Interviewer: The target is an RNA-binding protein from Bacillota, possibly a single domain of it.

Target sequence: MGGRPGPLTTVRLREEPITLGQLLKLAGLVSTGGAAKELLQRGVVQVDGQVETRRGRKLVRGQEVDVEGRRIRLE

Starting minibinder: DNVLFEFESKKPVSRKEMLRMGKALKKALEKIYPGYSVQLDYPGSPPVYGPKKSPIFIDVELDKKGRVHILIERDDQ

The predicted pose of the binder on its target:
């Protein structure tokens, strides 16, 4: 597997926390909560390097979300 | 078990009625589950921050035939 980092997007949070499902909407990766649920159930989303399948996972600034190699840094 | 409720209408439903159904469910669930924060989600809804407490998710949407689909889930591990 190549060591090439995926594209990095920075998302500025207006407040904390944000749930993982809502972050995926904010980042434009899904348009609805149902789509977020389906994406997460595929096991392709990581939070700080750990697979997460719960759309209710609470996130704060400083965390990184990876979706199939697309990296989202929370600020 | 995290699914609390699923519903599909047999006939088309207007977007206004879909939203009315979602908002009515949100109000009802807030009474039933006062320890949870109820989040209503629909196509075009803005991303929301929080909750600091455990969420209950209400997803409402229309399929391409205009039928409403409702899914209610509790966030529990």
């Amino acid at each position: 597997m190549g060591g090439r980092p995926g594209p990095l997007t920075t998302v500025r949070l207006r407040e904390e926390p944000i749930t993982l499902g809502q972050l995926l909407k904010l980042a434009g990766l899904v348009s609805t909560g149902g789509a977020a649920k389906e994406l997460l159930q595929r096991g392709v989303v990581q939070v700080d390097g750990q697979v997460e399948t719960r759309r209710g996972r609470k996130l704060v600034r400083g965390q990184e979300v990876d979706v199939e190699g697309r990296r989202i840094r929370l600020e | 078990d995290n699914v609390l409720f699923e519903f599909e209408s047999k006939k088309p439903v207007s977007r206004k009625e879909m939203l009315r159904m979602g908002k009515a469910l949100k109000k009802a669930l807030e009474k039933i589950y006062p320890g949870y924060s109820v989040q209503l989600d629909y196509p075009g809804s803005p991303p929301v921050y929080g909750p600091k407490k455990s969420p209950i998710f209400i997803d409402v949407e229309l399929d391409k035939k205009g039928r409403v689909h409702i899914l209610i889930e509790r966030d529990d591990q």

Designer: Every structure and outcome here comes from computer prediction, not measurement, and real binding may differ.

Interviewer: How do you rate F57Y as a change to the binder?

Designer: Harmful, by prediction. Phe57, on the binder's third strand, rests against target Arg55 and Gly56. Tyrosine keeps only the Arg55 contact, so its added hydroxyl may seat the ring less well. The starting design remains the parent.

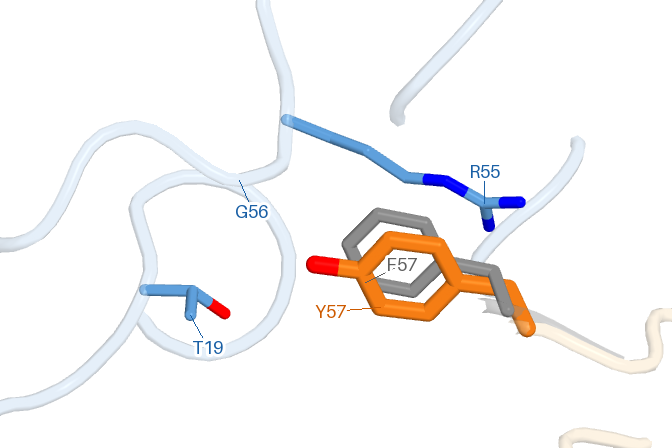
F57Y near target Arg55 and Gly56, with the old side chain gray, the new one orange and target residues blue. In every panel, a dashed line is a polar contact in that particular model; the description keeps to bonds found in a majority of the models.

Interviewer: Should Q39E+Y49I+L71F+D75W keep, gain or lose binding?

Designer: It is predicted to lose binding. The binder's loop residue Tyr49 lies against target Leu13, Arg14, Glu15 and Ile18 and hydrogen-bonds to the Arg14 backbone; isoleucine reaches only Ile18. Trp75 trades a salt bridge with target Arg54 for packing, Phe71 meets target Lys37, and Glu39 stays marginal. The new packing apparently cannot cover the losses.

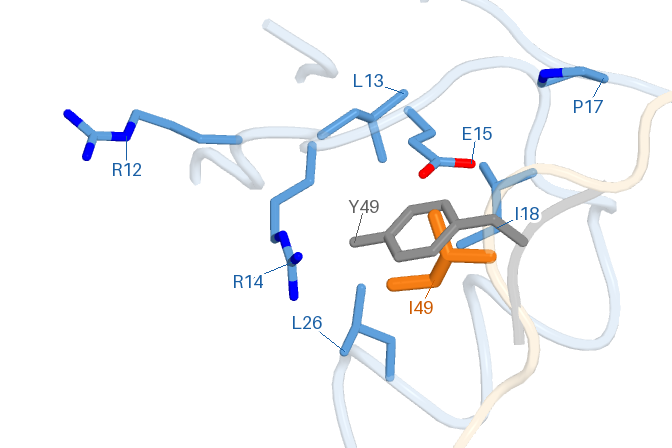
Y49I beside target Leu13, Arg14, Glu15 and Ile18.

Interviewer: With Y49L+G50N, is the complex more or less stable?

Designer: Much less stable, in the prediction. Leu49 also retains only target Ile18. Asn50 preserves glycine's backbone hydrogen bond to target Pro17 and adds contacts with Glu15 and Glu16. Losing the ring, the glycine's flexibility or both could be responsible.

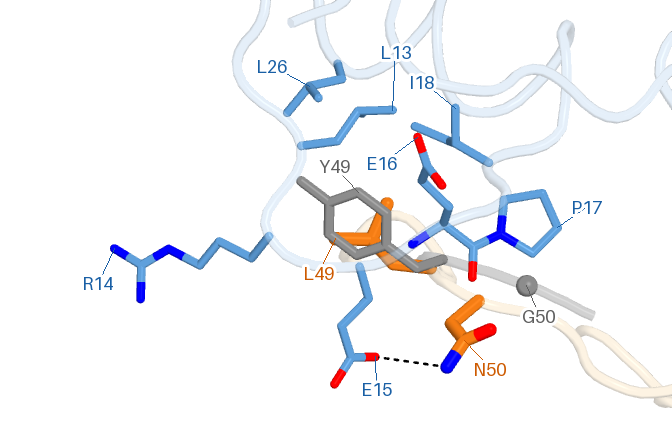
Y49L+G50N near target Glu15, Glu16, Pro17 and Ile18.

Interviewer: What is your rating for Y49H alone?

Designer: Most likely harmful. Histidine still meets target Arg14 and Glu15, but loses Leu13, Ile18 and the hydrogen bond. A smaller, more polar ring seems a poor match for this partly hydrophobic patch.

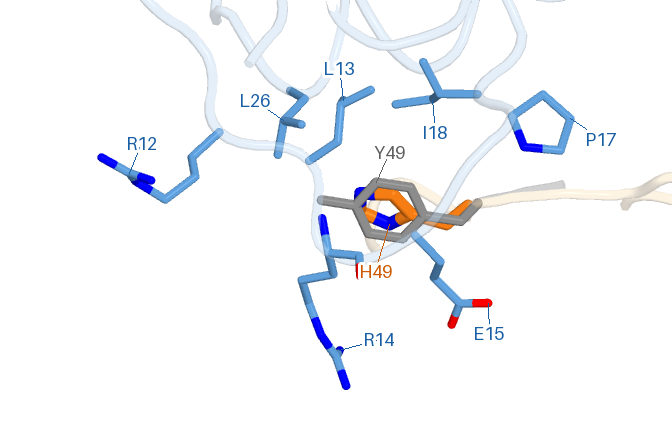
Y49H beside target Leu13, Arg14, Glu15 and Ile18.

Interviewer: Is F57D expected to keep, gain or lose binding?

Designer: It is expected to lose a great deal. An acid beside target Arg55 sounds attractive, but aspartate hardly reaches it and gives up Gly56. Binder Asp75 also loses its salt bridge to target Arg54. I infer that this spot needs a broad surface more than a charge.

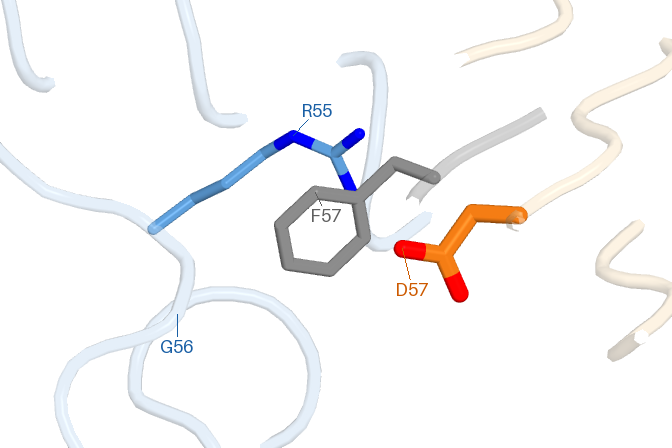
F57D near target Arg55 and Gly56.

Interviewer: Would L71E make the complex more or less stable?

Designer: About equally stable, as modelled. Leu71, on the binder's fourth strand, only brushes target Lys37, while glutamate forms a salt bridge with it. Binder Glu73 already pairs with that lysine, which may explain why another acid adds little. The parent keeps leucine.

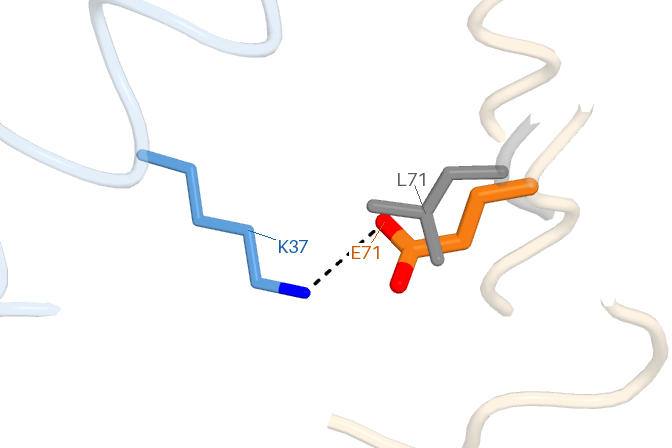
L71E beside target Lys37.

Interviewer: How does K52I+F57T rate?

Designer: Very harmful, by prediction. The binder's loop loses the backbone hydrogen bond from position 52 to target Lys58, and Thr57 only grazes target Arg55. The binder shifts, shedding bonds to target Arg14 and Arg54. That fits a need for a ring at 57, though Ile52 may share the blame.

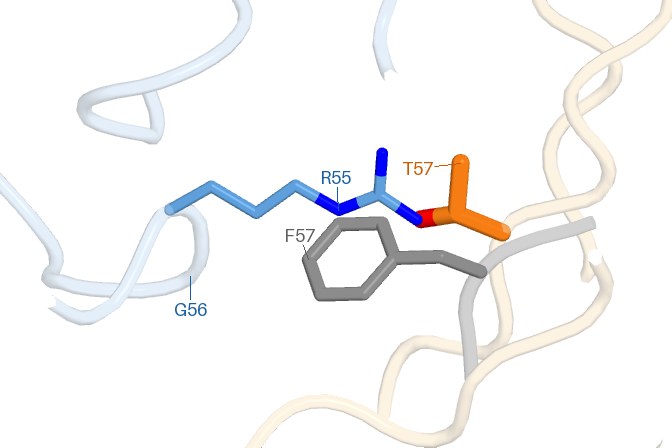
F57T near target Arg55 and Gly56.

Interviewer: What should V48E+Y49K do to binding?

Designer: The prediction is a large loss. Glu48 keeps valine's backbone hydrogen bond to target Gln22 but not its packing. Lys49 scarcely engages the tyrosine's patch, even with target Glu15 there, and binder Gly50 loses its bond to target Pro17. Charged side chains seem poor substitutes for this loop's packing.

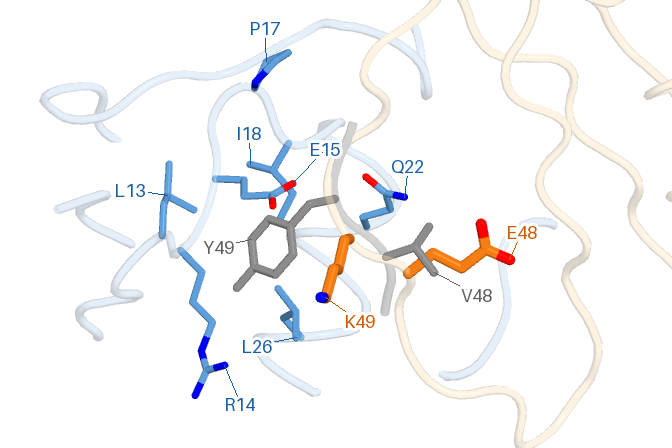
V48E+Y49K near target Glu15, Ile18 and Gln22.

Interviewer: Is the complex more or less stable with Y49F+F57W?

Designer: It is computed to be about equally stable. Phe49 loses the hydrogen bond and target Leu13, but keeps Arg14, Glu15 and Ile18 and adds Leu26. Trp57 lies against target Arg55 and Gln22, and the binder shifts. Large rings appear tolerated as a pair, but the parent stays.

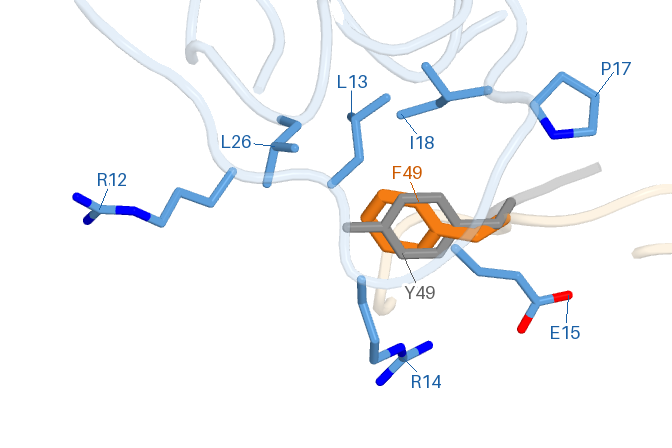
Y49F beside target Arg14, Glu15, Ile18 and Leu26.

Interviewer: Your rating for S45D?

Designer: Predicted to be very harmful. The binder's loop residue Ser45 hydrogen-bonds to Lys25, on a target helix, through both backbone and side chain. Aspartate keeps only the backbone bond and forms no salt bridge. The small hydroxyl probably fits a geometry that the carboxylate cannot.

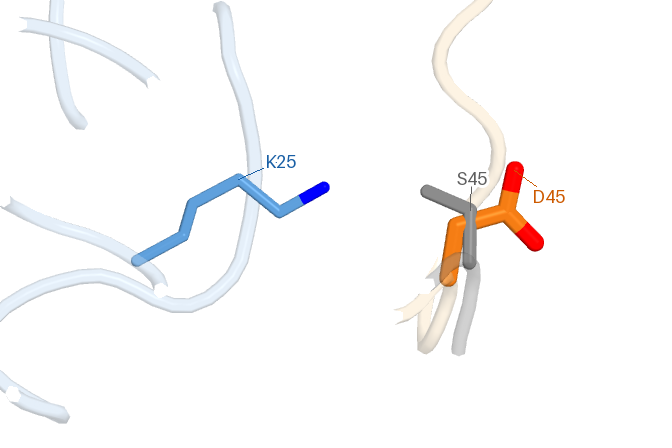
S45D beside target Lys25.

Interviewer: Does Q39E by itself keep, gain or lose binding?

Designer: It is predicted to keep it. Gln39, on the binder's second strand, just skims target Thr19 and Gln22. Glutamate gains a hydrogen bond to Gln22, but binder Asp75 loses its salt bridge with target Arg54. These may cancel, and the parent is unchanged.

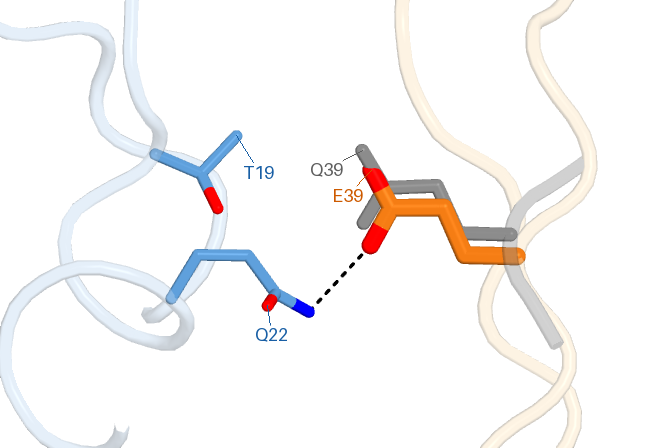
Q39E near target Thr19 and Gln22.

Interviewer: How stable is the complex with G50T+P55Q+F57W+D59Q?

Designer: Far less stable in the prediction, which finds no reliable placement for the binder. The mutations put at risk Gly50's backbone bond to target Pro17, Phe57's packing, and Asp59's salt bridge with target Arg55; Pro55 had little contact. I cannot single out a cause.

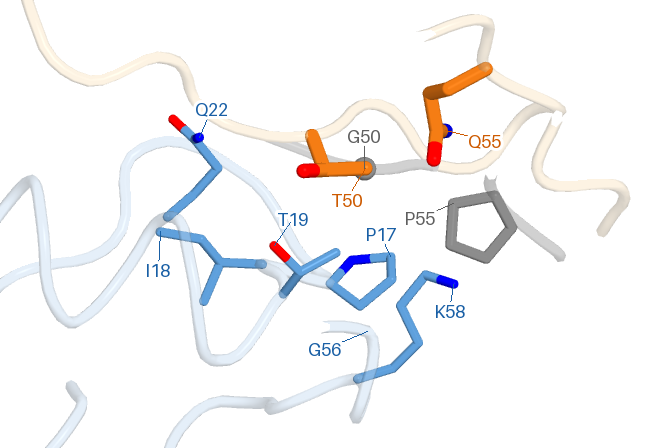
G50T and P55Q, with target Pro17, Ile18, Gly56 and Lys58.

Interviewer: How would you rate P51L+K53M+P55A+F57Y?

Designer: Beneficial, by prediction, and it becomes the parent. The contacts do not explain why. Leu51 is as peripheral as the proline was, Met53 loses a backbone bond to target Lys58, Ala55 has no lasting contact, and Tyr57 meets only target Arg55. Since F57Y alone is unfavorable, the others presumably compensate, perhaps because removing prolines lets the loop relax.

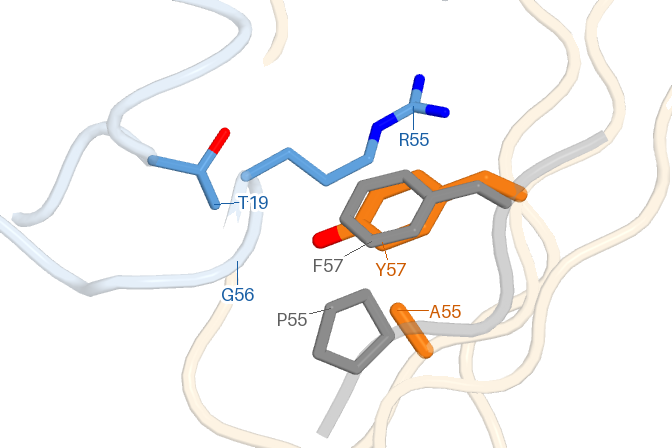
F57Y and P55A near target Thr19, Arg55 and Gly56.

Interviewer: Will D1W+D41L+S45W+Y49K keep, gain or lose binding?

Designer: A large loss is predicted, with no dependable arrangement of the complex. Binder Asp1 has no stable contact to lose, but Asp41 forms a salt bridge with target Lys25 and hydrogen-bonds to Gln22 and the Gly33 backbone. Leucine can do none of that. Ser45's hydroxyl and Tyr49's ring go too, so several anchors probably fail together.

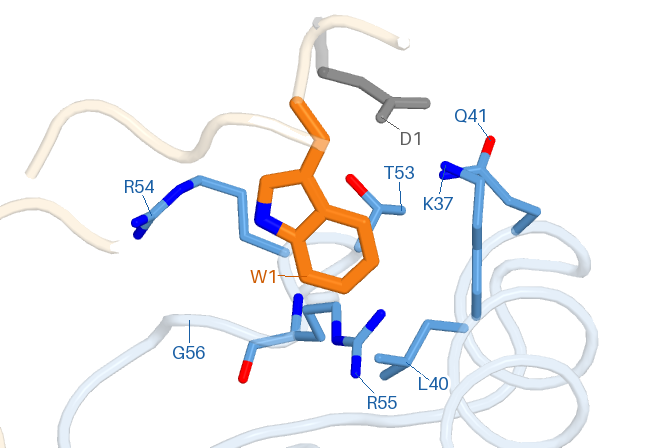
D1W, with the variant overlaid on the parent's pose, and target Lys37, Arg54 and Arg55.

Interviewer: If G44K goes in, is the complex more or less stable?

Designer: More stable, as modelled, so this is the new parent. Gly44, in a binder loop, only brushes target Ser31, and lysine only brushes Ser31 and Lys25. The gains are elsewhere: binder Asp41 settles against target Lys25, Glu61 hydrogen-bonds to target Ser31, and Leu71 meets target Gly34. The effect looks indirect, possibly through loop shape.

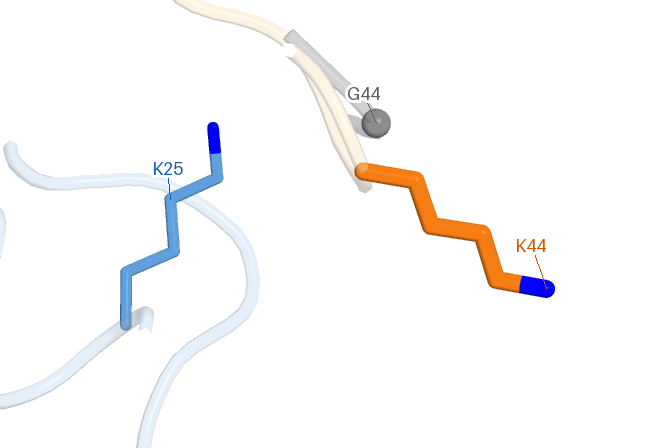
G44K near target Lys25.

Interviewer: What rating does S45D+P47L get?

Designer: Very harmful, most likely; the prediction cannot place the binder with confidence. Ser45's hydroxyl bond to target Lys25 is removed again, and Pro47, lightly touching target Gln22 and Leu26, may have been shaping the loop. S45D is damaging alone, so the leucine's share is unclear.

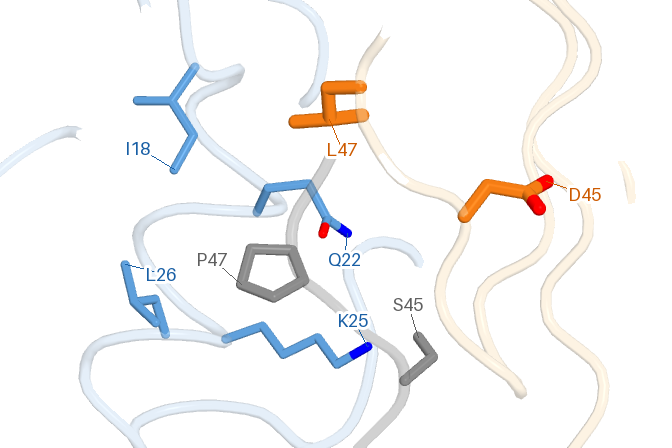
S45D+P47L, overlaid on the parent's pose, near target Gln22, Lys25 and Leu26.

Interviewer: And G50S: is binding kept, gained or lost?

Designer: Much of it is predicted to be lost. Serine gives up the backbone hydrogen bond to target Pro17, and binder Tyr49 slips off target Leu13. Asparagine keeps that bond in its candidate and still fares badly, so I suspect the loop needs a shape that glycine adopts most easily.

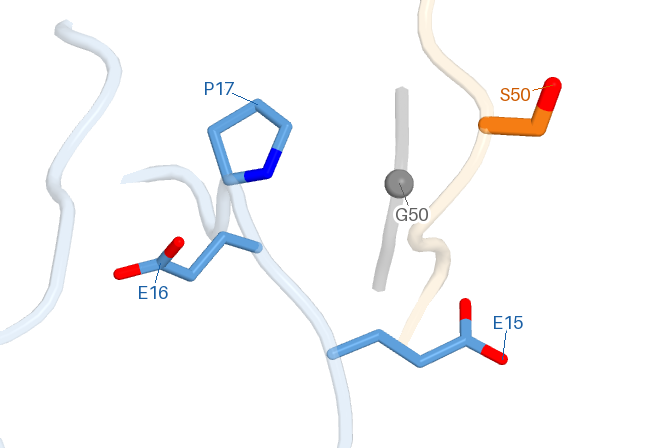
G50S near target Glu15, Glu16 and Pro17.

Interviewer: Does Q39T+S54P leave the complex more or less stable?

Designer: More stable, by prediction, and both mutations are carried forward. Neither position holds a contact with the target before or after. However, binder Tyr49 regains its bond to the target Arg14 backbone, while Leu51's backbone and Met53 engage target Lys58. Proline may stiffen the loop usefully, though Thr39 could also contribute.

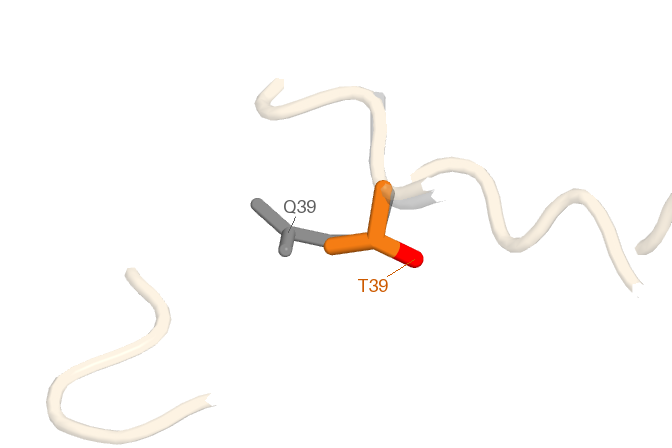
Q39T, with no target residue close enough to be drawn.

Interviewer: How do you rate A55P?

Designer: Predicted to be very harmful, leaving no trustworthy placement. Ala55, on the binder's third strand, has no lasting target contact, so the cause is probably internal. The starting design tolerates proline here, but it now follows Pro54, and consecutive prolines may distort the entry to the strand.

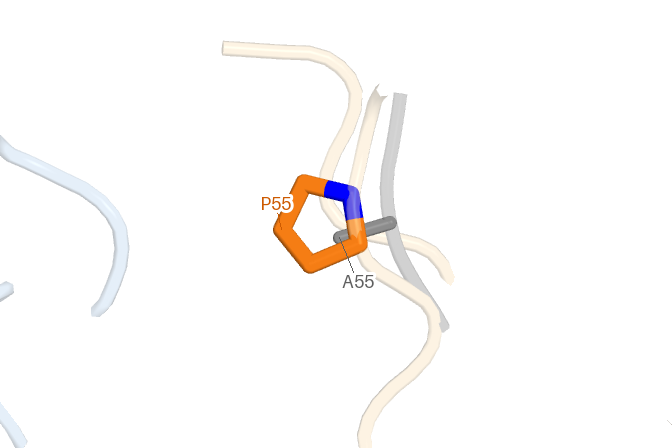
A55P, overlaid on the parent's pose, with no target residue close enough to be drawn.

Interviewer: Which design is best overall?

Designer: The one carrying Q39T+G44K+P51L+K53M+S54P+P55A+F57Y. Its predicted binding is far better than the starting design's, with a confidently modelled interface.

Final sequence: DNVLFEFESKKPVSRKEMLRMGKALKKALEKIYPGYSVTLDYPKSPPVYGLKMPAIYIDVELDKKGRVHILIERDDQ

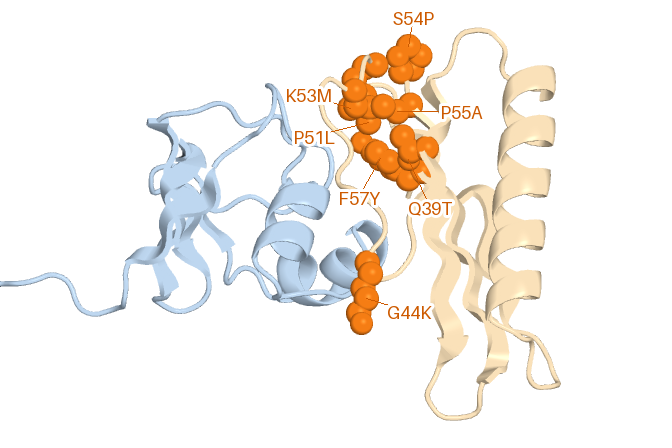
The final complex, with the target pale blue, the binder pale orange and side chains that differ from the start as orange spheres.

Interviewer: What does this target want from a binder?

Designer: The predictions favor a large aromatic ring at binder position 49, against the target's Leu13 to Ile18 stretch, followed by glycine at 50, bonded to target Pro17. They favor another ring at 57, against target Arg55, and the small hydroxyl of Ser45 at target Lys25, with binder Val48 meeting target Gln22.

Binder acids face the target's basic residues: Asp41 with Lys25, Asp59 with Arg55, Glu73 with Lys37 and Arg55, and Asp75 with Arg54. None is mutated alone, so their individual worth is uncertain.

The predictions argue against small, aliphatic or charged replacements for the rings, aspartate at 45, any side chain at 50, and prolines at both 54 and 55. Extra acids at 39 or 71 bring no clear benefit. The predicted gains come with changes mostly in and around the binder's loops, which seem to position the existing anchors better.